The target is a dihydrofolate reductase family protein from Microbacteriaceae. Its binding site combines helices bearing hydrophobic and charged side chains, a few strand residues, and glycine-rich loops. The binder is a 63-residue minibinder with three helices.

Target sequence: MAQLLVDYITSLDGYGSAEGWPGLWGMGGPDYFSFLDEDGREDYALLLGATTYRLFARFAETGEEFTDELAARTKYVFSHGLDEPLGLGDSTLVRNDPVAFVRELKQRDRPLRTIGSPTLVRSLLAAGLVDRYRVVVFPVVNGATGADRIYDGWPDVTFADIITRTFDGRLQLFEGTPTRSPSPPDPAADAKV

Starting binder: MTEKEKEIKSKSRVLLIMLIYIANSGEKDKEKIREGFDEIAEYFGFPGDEVVDLVMKVLDAME

In silico complex, binder last:
């Protein structure tokens, strides 16, 4: 079965961006960028929306040779606003019922990742279709300037099979298998194990 | 694999990293986006500089 990874970067308090802060909060570093380079070599199909698809198409239109390899990656485009045929190769337009489509897609073997698409991510998480969630946490609290909390609209979730890693002595990777928890766990039940 | 082919693959990975950053940040301010790209490009050196220039040219054209 295909593994679906959702990954993000956030502040410690779950924001993807913040007013007045530079990109990456100004806290990138060589261990983190080496990880991104290694991770960028992984073979996976992309789950993305129309905005990201249009960016891919615009880069391919420039004719630069390095854009051709990116444009050729397997893409599943979740959009009501685009029309078939999609101009880039190996692109599939998904207009309706994204949860049902992804459930069927996971019957294959190709790893899957979302790019952006927070509404899709919330739906996939609520349906129990996300196999791994990965976040790189930047050591910042954006209590005054944070915008667009990643976890707004998420169900309550617990994580198992946890992997952690520190980049550059300050960035914290957390990765785990999410399980939707429709109600808080009963502490008495855990104590009886 | 030739040095040219290695360079193309490296630039393609840098482009993917930058696209993921744009998509996941939700940020629309081009100067803030550029700031994140500058950190990424500094790590990758010359191949990264060319990729940043292309991305910013495309973003400018879309507005």
């Amino acid at each position: 079965m295909a593994q679906l990874l959702v990954d993000y970067i956030t502040s410690l308090d779950g924001y993807g961006s913040a007013e007045g802060w530079p990109g990456l909060w100004g806290m990138g570093g060589p261990d983190y960028f080496s990880f991104l380079d290694e991770d960028g070599r992984e073979d996976y199909a992309l789950l993305l929306g129309a905005t990201t698809y249009r960016l891919f198409a615009r880069f391919a239109e420039t004719g630069e040779e390095f854009t051709d390899e990116l444009a050729a990656r397997t893409k599943y485009v979740f959009s009501h606003g685009l029309d078939e045929p999609l101009g880039l190769g190996d692109s599939t337009l998904v207009r309706n019922d994204p949860v049902a489509f992804v459930r069927e897609l996971k019957q294959r073997d190709r790893p899957l990742r979302t790019i952006g698409s927070p509404t899709l991510v919330r739906s996939l998480l609520a349906a129990g279709l996300v196999d791994r969630y990965r976040v790189v946490v930047f050591p910042v609290v954006n209590g005054a300037t944070g915008a667009d909390r990643i976890y707004d609209g998420w169900p309550d979730v617990t994580f198992a099979d946890i992997i952690t890693r520190t980049f550059d002595g300050r960035l914290q990777l957390f990765e785990g298998t999410p399980t939707r928890s429709p109600s808080p766990p009963d502490p008495a039940a855990d104590a009886k194990v | 694999m030739t040095e040219k082919e290695k360079e193309i693959k490296s630039k393609s990975r840098v482009l993917l990293i930058m696209l993921i950053y744009i998509a996941n940040s939700g940020e629309k301010d081009k100067e803030k986006i550029r700031e994140g790209f500058d950190e990424i490009a500094e790590y990758f050196g010359f191949p990264g500089d060319e990729v940043v220039d292309l991305v910013m040219k495309v973003l400018d054209a879309m507005e």

All structures and outcomes here are computed, with no affinity measurements behind them. Each trial makes swaps in the binder and is compared with the reference, the best design so far.

## Trial 1

What follows from R to E at position 13 and Y to V at position 43? Binder R13 forms a salt bridge with target D37 and lies against G40 and R41, while Y43 rests on target P30, F33 and S34.

Prediction: Computed binding goes down. E13 pairs with target R41 but sits near the negative D37, and V43 loses S34. Charge repulsion or reduced packing could be responsible.

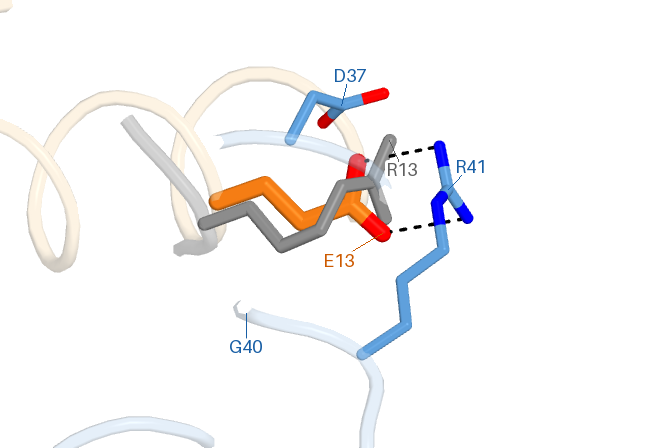
R to E at position 13 near target D37, G40 and R41, with the old side chain gray, the new one orange and target residues blue. In every panel, a dashed line is a polar contact in that particular model; some don't hold up in repeat predictions, and the text doesn't count them.

## Trial 2

How does the binder fare with S to A at position 10 and E to P at position 39? S10 has no lasting contact. E39, in helix 2, touches target L24, G26 and F33 and hydrogen-bonds to the G28 backbone.

Prediction: The modelled interaction gets much stronger, and this design becomes the reference. A10 makes no lasting contact and P39 keeps only target F33, but binder K32 now meets the target loop at W21, P22 and G23. Proline may reposition helix 2, or alanine may stabilize helix 1.

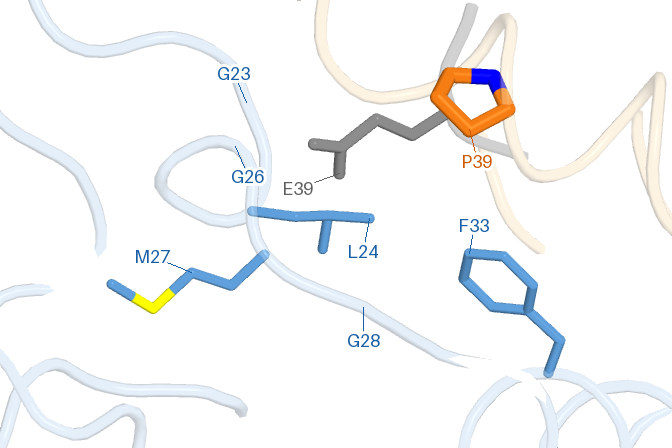
E to P at position 39, with target L24, G26, G28 and F33.

## Trial 3

What about R to P at position 13, N to H at position 24 and S to H at position 25? R13 pairs with target D37, N24 hydrogen-bonds to the backbone of target D7 and G116, and S25 bonds to target S17.

Prediction: The design ranks far lower. Those polar links disappear as P13 meets target E69, H24 meets T51 and H25 bonds to D148. Proline may also distort the middle of helix 1.

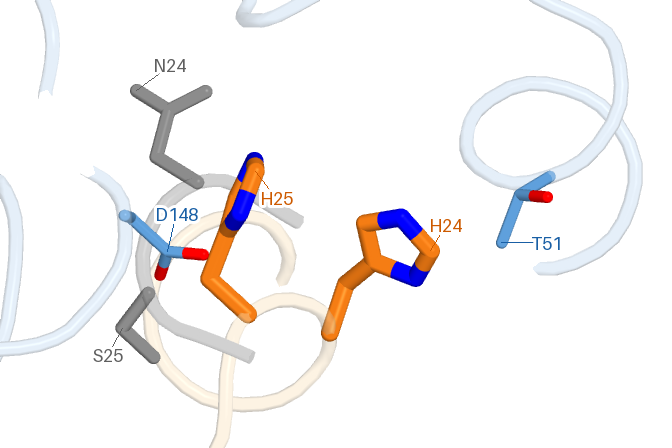
N to H at position 24 and S to H at position 25, with target T51 and D148.

## Trial 4

What comes of Y to Q at position 21, K to R at position 32 and I to L at position 40? Y21 touches target I9 and G23, K32 lies along the target loop from G20 to G23, and I40 contacts target L24 and F33.

Prediction: Computed binding goes up, and all three swaps enter the reference. Q21 hydrogen-bonds to the backbone of target G16 and L24, R32 keeps a bond to G20, and L40 retains both partners. The binder shifts, bringing its M1 to target D43 and its E3 and K6 to R41. Glutamine's amide plausibly suits the exposed loop backbone, although its effect is not isolated.

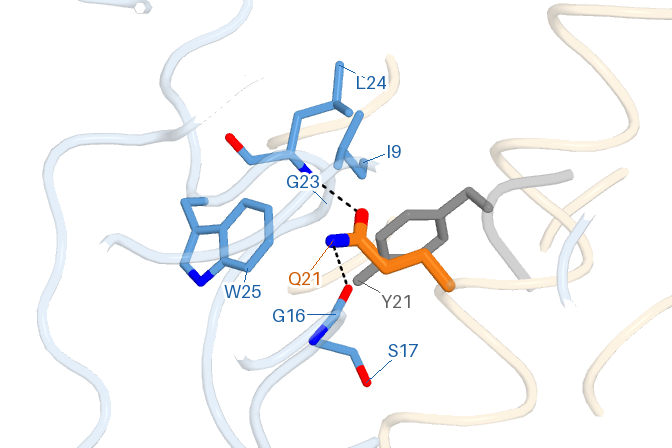
Y to Q at position 21, with target I9, G16, S17, G23 and L24.

## Trial 5

What happens with K to L at position 6, K to R at position 9 and R to S at position 13? K6 touches target R41, K9 pairs with D43 and touches R73, and R13 now pairs with D7 and D39.

Prediction: Predicted binding is weaker. L6 stays on target R41, R9 spreads from G40 to D43, and S13 bonds to R73. Losing the salt bridges at positions 9 and 13 probably outweighs these contacts.

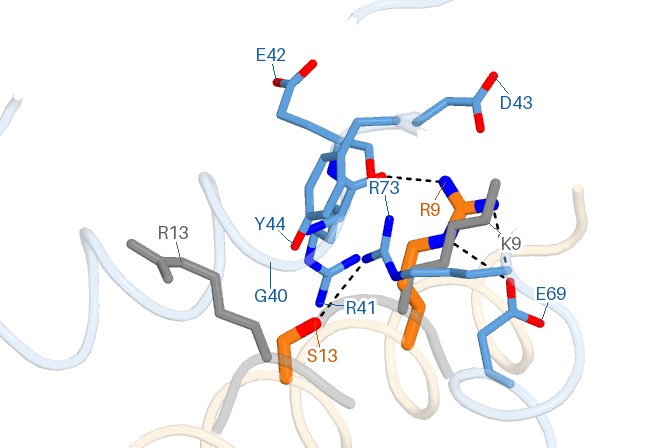
K to R at position 9 and R to S at position 13, with target G40 to Y44, E69 and R73.

## Trial 6

Does anything change with K to R at position 9 and L to G at position 16? K9 contacts target D43 and R73, and L16 nestles against target F56 and I115.

Prediction: The pair is predicted to be neutral, so the reference stays. R9 keeps target R73 but loses the D43 salt bridge, and G16 only grazes its partners. The contacts do not explain why these losses are tolerated.

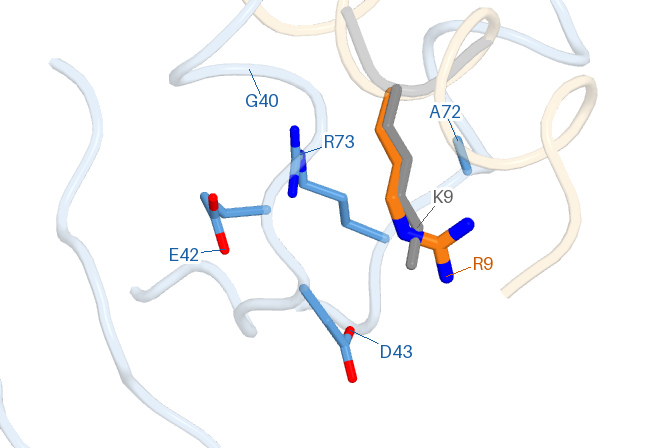
K to R at position 9, with target D43, A72 and R73.

## Trial 7

Where do T to S at position 2, K to R at position 9 and A to Y at position 23 lead? T2 has no lasting contact, K9 contacts target D43 and R73, and A23 touches target L55.

Prediction: The design ranks lower. S2 stays free, R9 retains the salt bridge, and Y23 adds target T51. Binder S12 loses its hydrogen bond to target E69, suggesting that the large ring nudges helix 1.

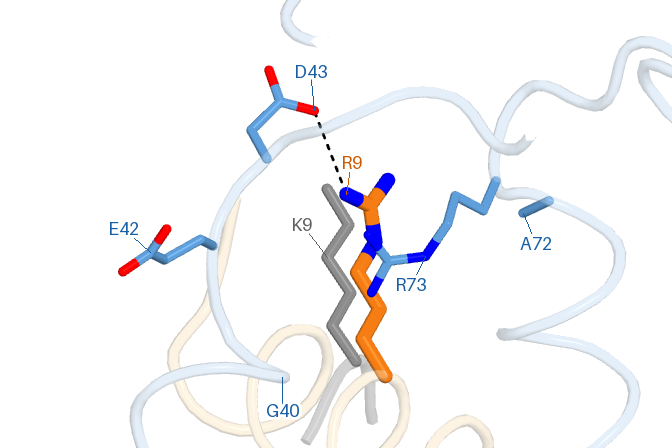
K to R at position 9, beside target G40, D43 and R73.

## Trial 8

What is the effect of I to A at position 8, L to A at position 15 and A to Y at position 23? I8 touches target D68, L15 fits among F59, F66 and L70, and A23 touches L55.

Prediction: The swaps are predicted to be deleterious. A8 moves to target E69, A15 keeps only F59, and Y23 adds T51. Thinner hydrophobic packing and crowding by tyrosine may both contribute.

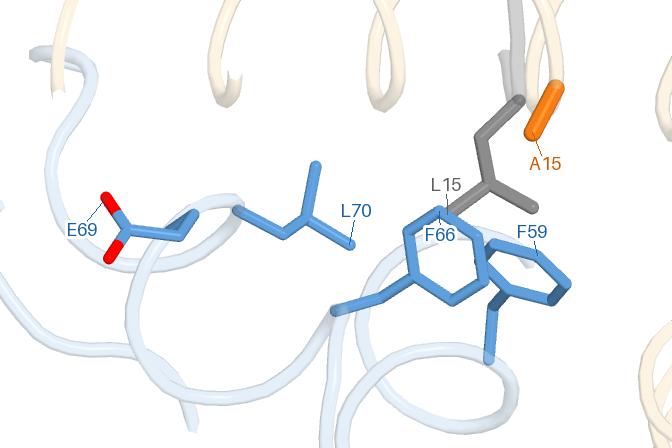
L to A at position 15, with target F59, F66 and L70.

## Trial 9

How do Q to L at position 21, S to V at position 25 and R to L at position 32 perform? Q21 hydrogen-bonds to target G16 and L24, S25 to S17, and R32 to G20.

Prediction: Computed binding goes down sharply. L21 meets target I9, V25 meets I9 and S17, and L32 lies along G20 to G23. The binder shifts, losing contacts with target R41 and D43. Hydrocarbon side chains cannot donate hydrogen bonds, which likely loosens the hold on the loop.

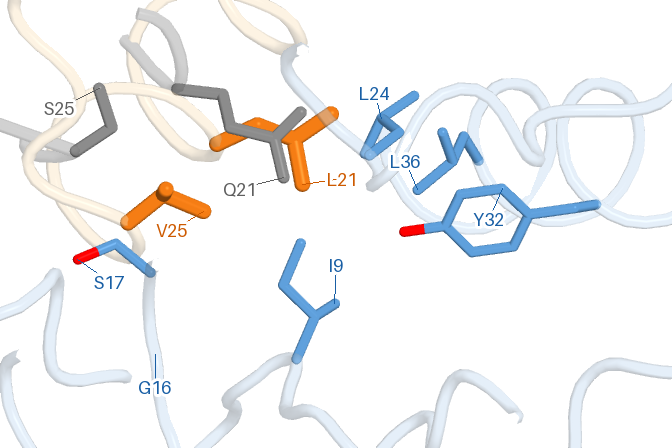
Q to L at position 21 and S to V at position 25, with target I9, G16, S17 and L24.

## Trial 10

What results from E to M at position 3, A to S at position 10 and L to V at position 15? E3 pairs with target R41, A10 sits against D37 and G40, and L15 contacts F59, F66 and L70.

Prediction: The modelled interaction gets weaker. S10 gains hydrogen bonds to target D37, but M3 only brushes R41 and V15 no longer reaches L70. The lost salt bridge and packing seem to outweigh the gain.

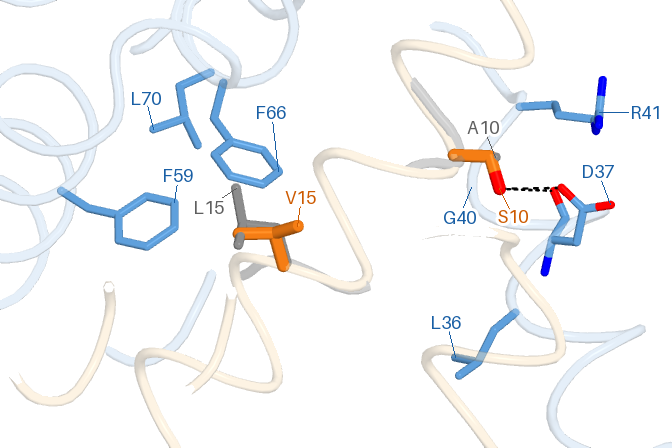
A to S at position 10 and L to V at position 15, with target D37, G40, F59, F66 and L70.

## Trial 11

What follows from E to Y at position 27, R to M at position 32 and V to W at position 55? E27 and R32 both hydrogen-bond to the target G20 backbone, and V55, in helix 3, touches target F59.

Prediction: Predicted binding is much weaker. Y27 bonds to target P22, M32 lies along the loop, and W55 adds L55. The binder shifts and both bonds to G20 vanish, a loss that extra bulk apparently cannot offset.

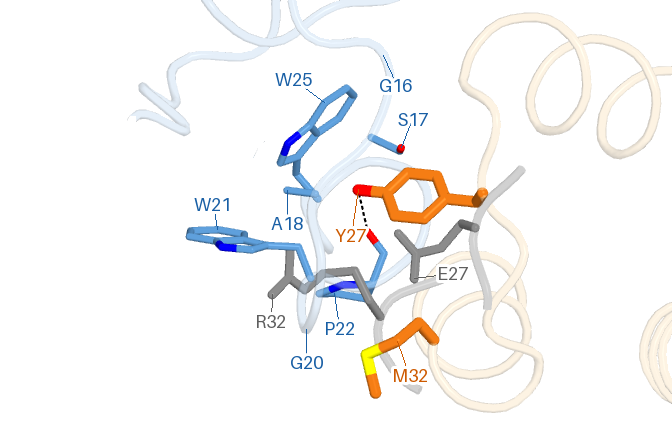
R to M at position 32 and E to Y at position 27, with target S17, G20, W21 and P22.

## Trial 12

What do K to R at position 9 and A to Y at position 23 do by themselves? K9 contacts target D43 and R73, and A23 touches target L55.

Prediction: Computed binding goes down. R9 keeps its salt bridge, Y23 adds target T51, and binder S12 slips from target E69 to L70. Since R9 also appears in the neutral trial 6, tyrosine is the likelier cause.

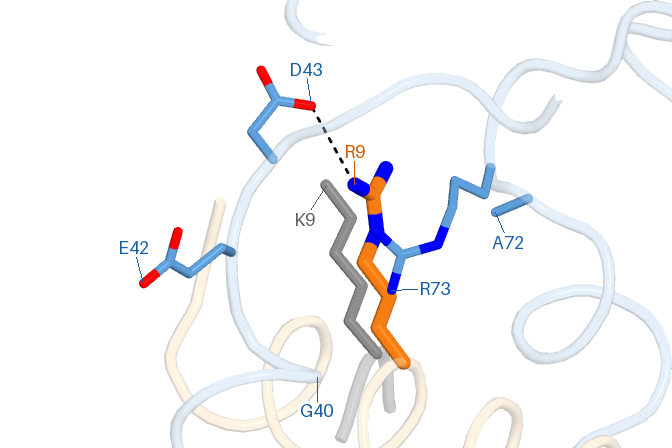
K to R at position 9, near target E42, D43 and R73.

## Trial 13

What about I to L at position 20, R to P at position 32 and F to Y at position 46? I20 touches target F56, R32 bonds to G20 and rests on W21 and P22, and F46 contacts F66 and E69.

Prediction: The design ranks far lower, and the binder shifts. L20 moves to target I115, P32 loses G20 and W21, and Y46 has no lasting partner. Weakening several separate anchors at once probably explains the drop.

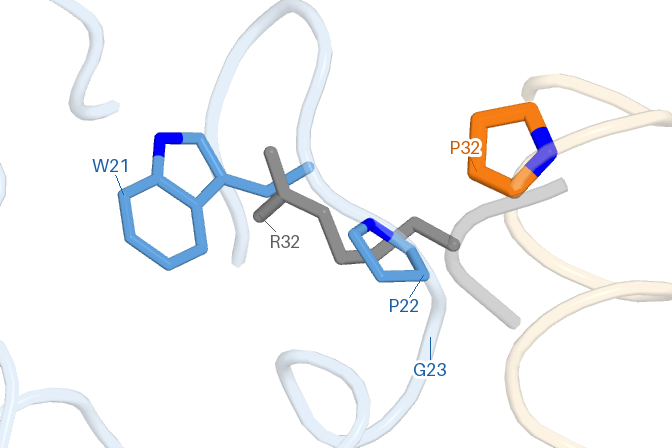
R to P at position 32, with target W21, P22 and G23.

## Trial 14

How does the binder respond to E to L at position 7, L to H at position 16 and I to V at position 20? E7 grazes target R41, L16 contacts F56 and I115, and I20 touches F56.

Prediction: Computed binding is about level, and the reference stays. Each new side chain keeps its predecessor's partners, which may explain the tolerance.

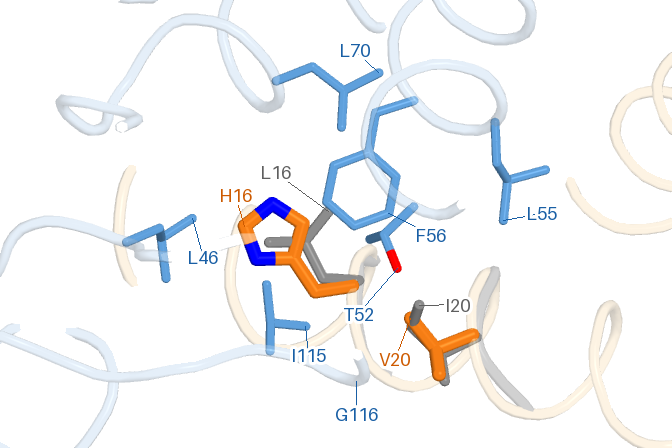
I to V at position 20 and L to H at position 16, with target F56 and I115.

## Trial 15

What happens with M to K at position 1, E to G at position 27 and F to R at position 46? M1 touches target D43, E27 bonds to G20, and F46 contacts F66 and E69.

Prediction: The set is predicted to be strongly deleterious. None of the new residues holds a contact, and the binder shifts, losing its salt bridge to target R41. These outlying positions may together steady its placement.

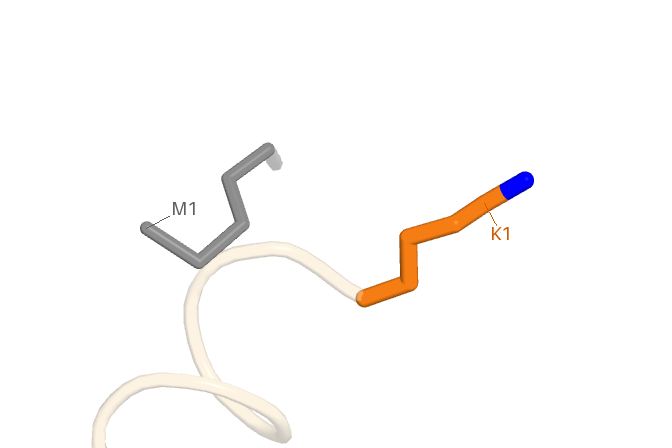
M to K at position 1, with no target residue close enough to draw.

## Trial 16

What comes of K to L at position 6 and K to T at position 28? K6 rests on target R41, while K28, in a binder loop, has no lasting contact.

Prediction: The modelled interaction gets much weaker. Neither new residue holds a contact, and the binder shifts, losing links to target R41, D43 and D68. L6 keeps R41 in trial 5, so the local contacts leave the cause unclear.

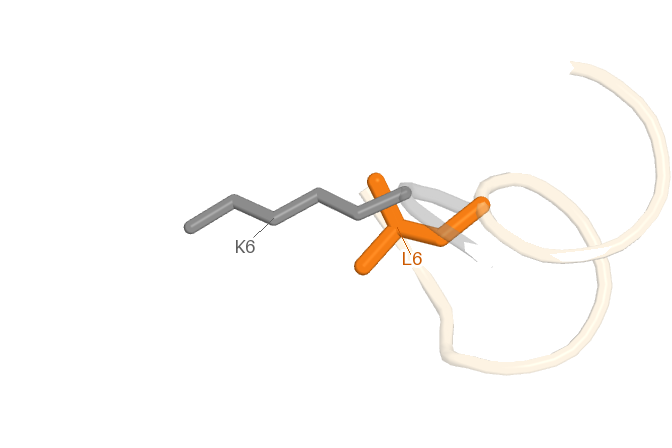
K to L at position 6, with no target residue close enough to draw.

## Trial 17

Where do K to Y at position 6, Q to L at position 21 and Y to A at position 43 lead? K6 touches target R41, Q21 bonds to G16 and L24, and Y43 touches F33.

Prediction: Computed binding goes down steeply. Y6 and A43 keep their partners, while L21 trades its hydrogen bonds for contact with target I9. As in trial 9, losing the amide is a plausible cause.

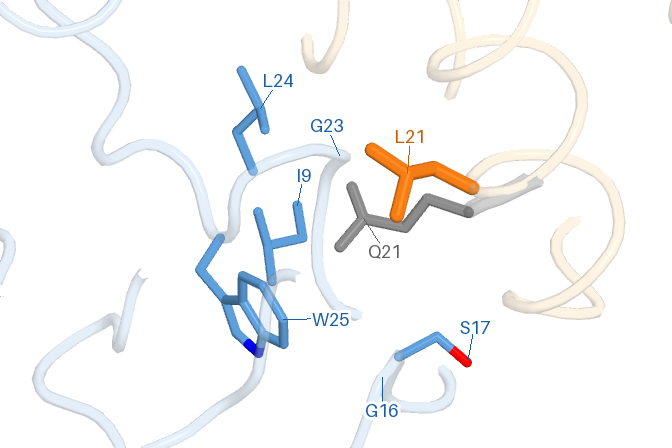
Q to L at position 21, with target I9, G16, S17 and L24.

## Trial 18

What results from Q to S at position 21, F to W at position 37 and F to K at position 46? Q21 bonds to target G16 and L24, F37 touches G23 and L24, and F46 contacts F66 and E69.

Prediction: Predicted binding is far weaker, and the binder shifts. S21 and K46 have no lasting contacts, and W37 keeps only target L24. Serine may be too short to span the loop, and lysine may suit target F66 poorly.

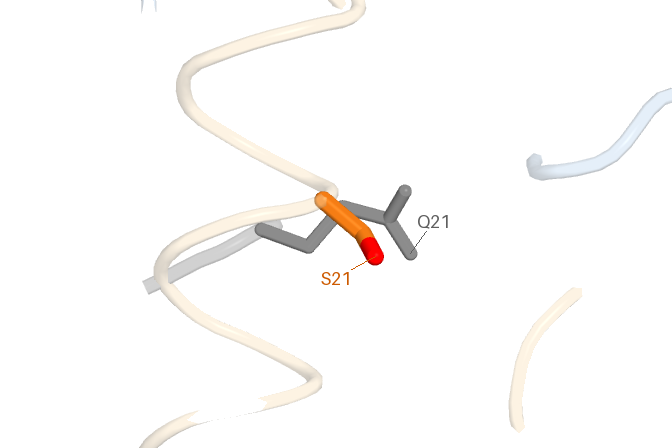
Q to S at position 21, with no target residue close enough to draw.

## The resulting design

The best design comes from trial 4 and ranks far higher than the start, with a confidently predicted interface. It carries S to A at position 10, Y to Q at position 21, K to R at position 32, E to P at position 39 and I to L at position 40.

Final binder: MTEKEKEIKAKSRVLLIMLIQIANSGEKDKERIREGFDPLAEYFGFPGDEVVDLVMKVLDAME

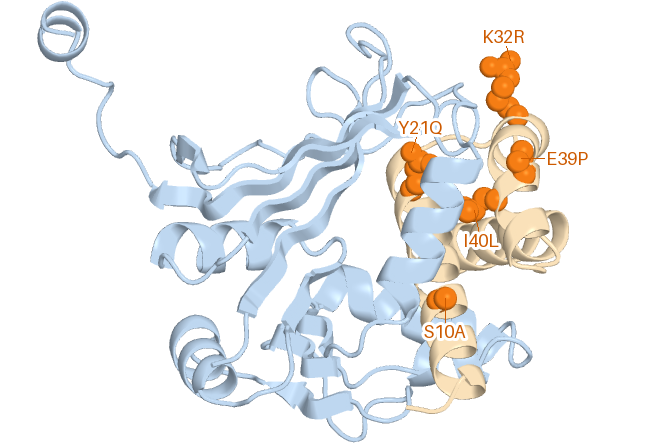
The whole final complex, with the target pale blue, the binder pale orange and side chains that differ from the start as orange spheres.

## What the target wants

Because the swaps come in groups, preferences at single positions remain inferences. The predictions favor hydrogen-bonding side chains facing the target loop from G16 to L24, especially binder Q21, supported by S25, E27 and R32. They also favor complementary charges along helix 1: E3 for target R41, a positive residue at position 9 for D43, and R13 for D7 and D39.

Hydrophobic residues carry much of the remaining modelled interface. Binder L15, L19, F46, V51 and L54 cover the target patch around F59 and F66, while P39, L40, Y43 and F44 surround target F33. Binder positions 7, 16 and 20 appear tolerant of some change.

The predictions argue against a large ring at position 23, a smaller side chain at 15, proline at 13 or 32, and replacing F46. They also disfavor trading the hydrogen bonds to the target loop for hydrophobic bulk.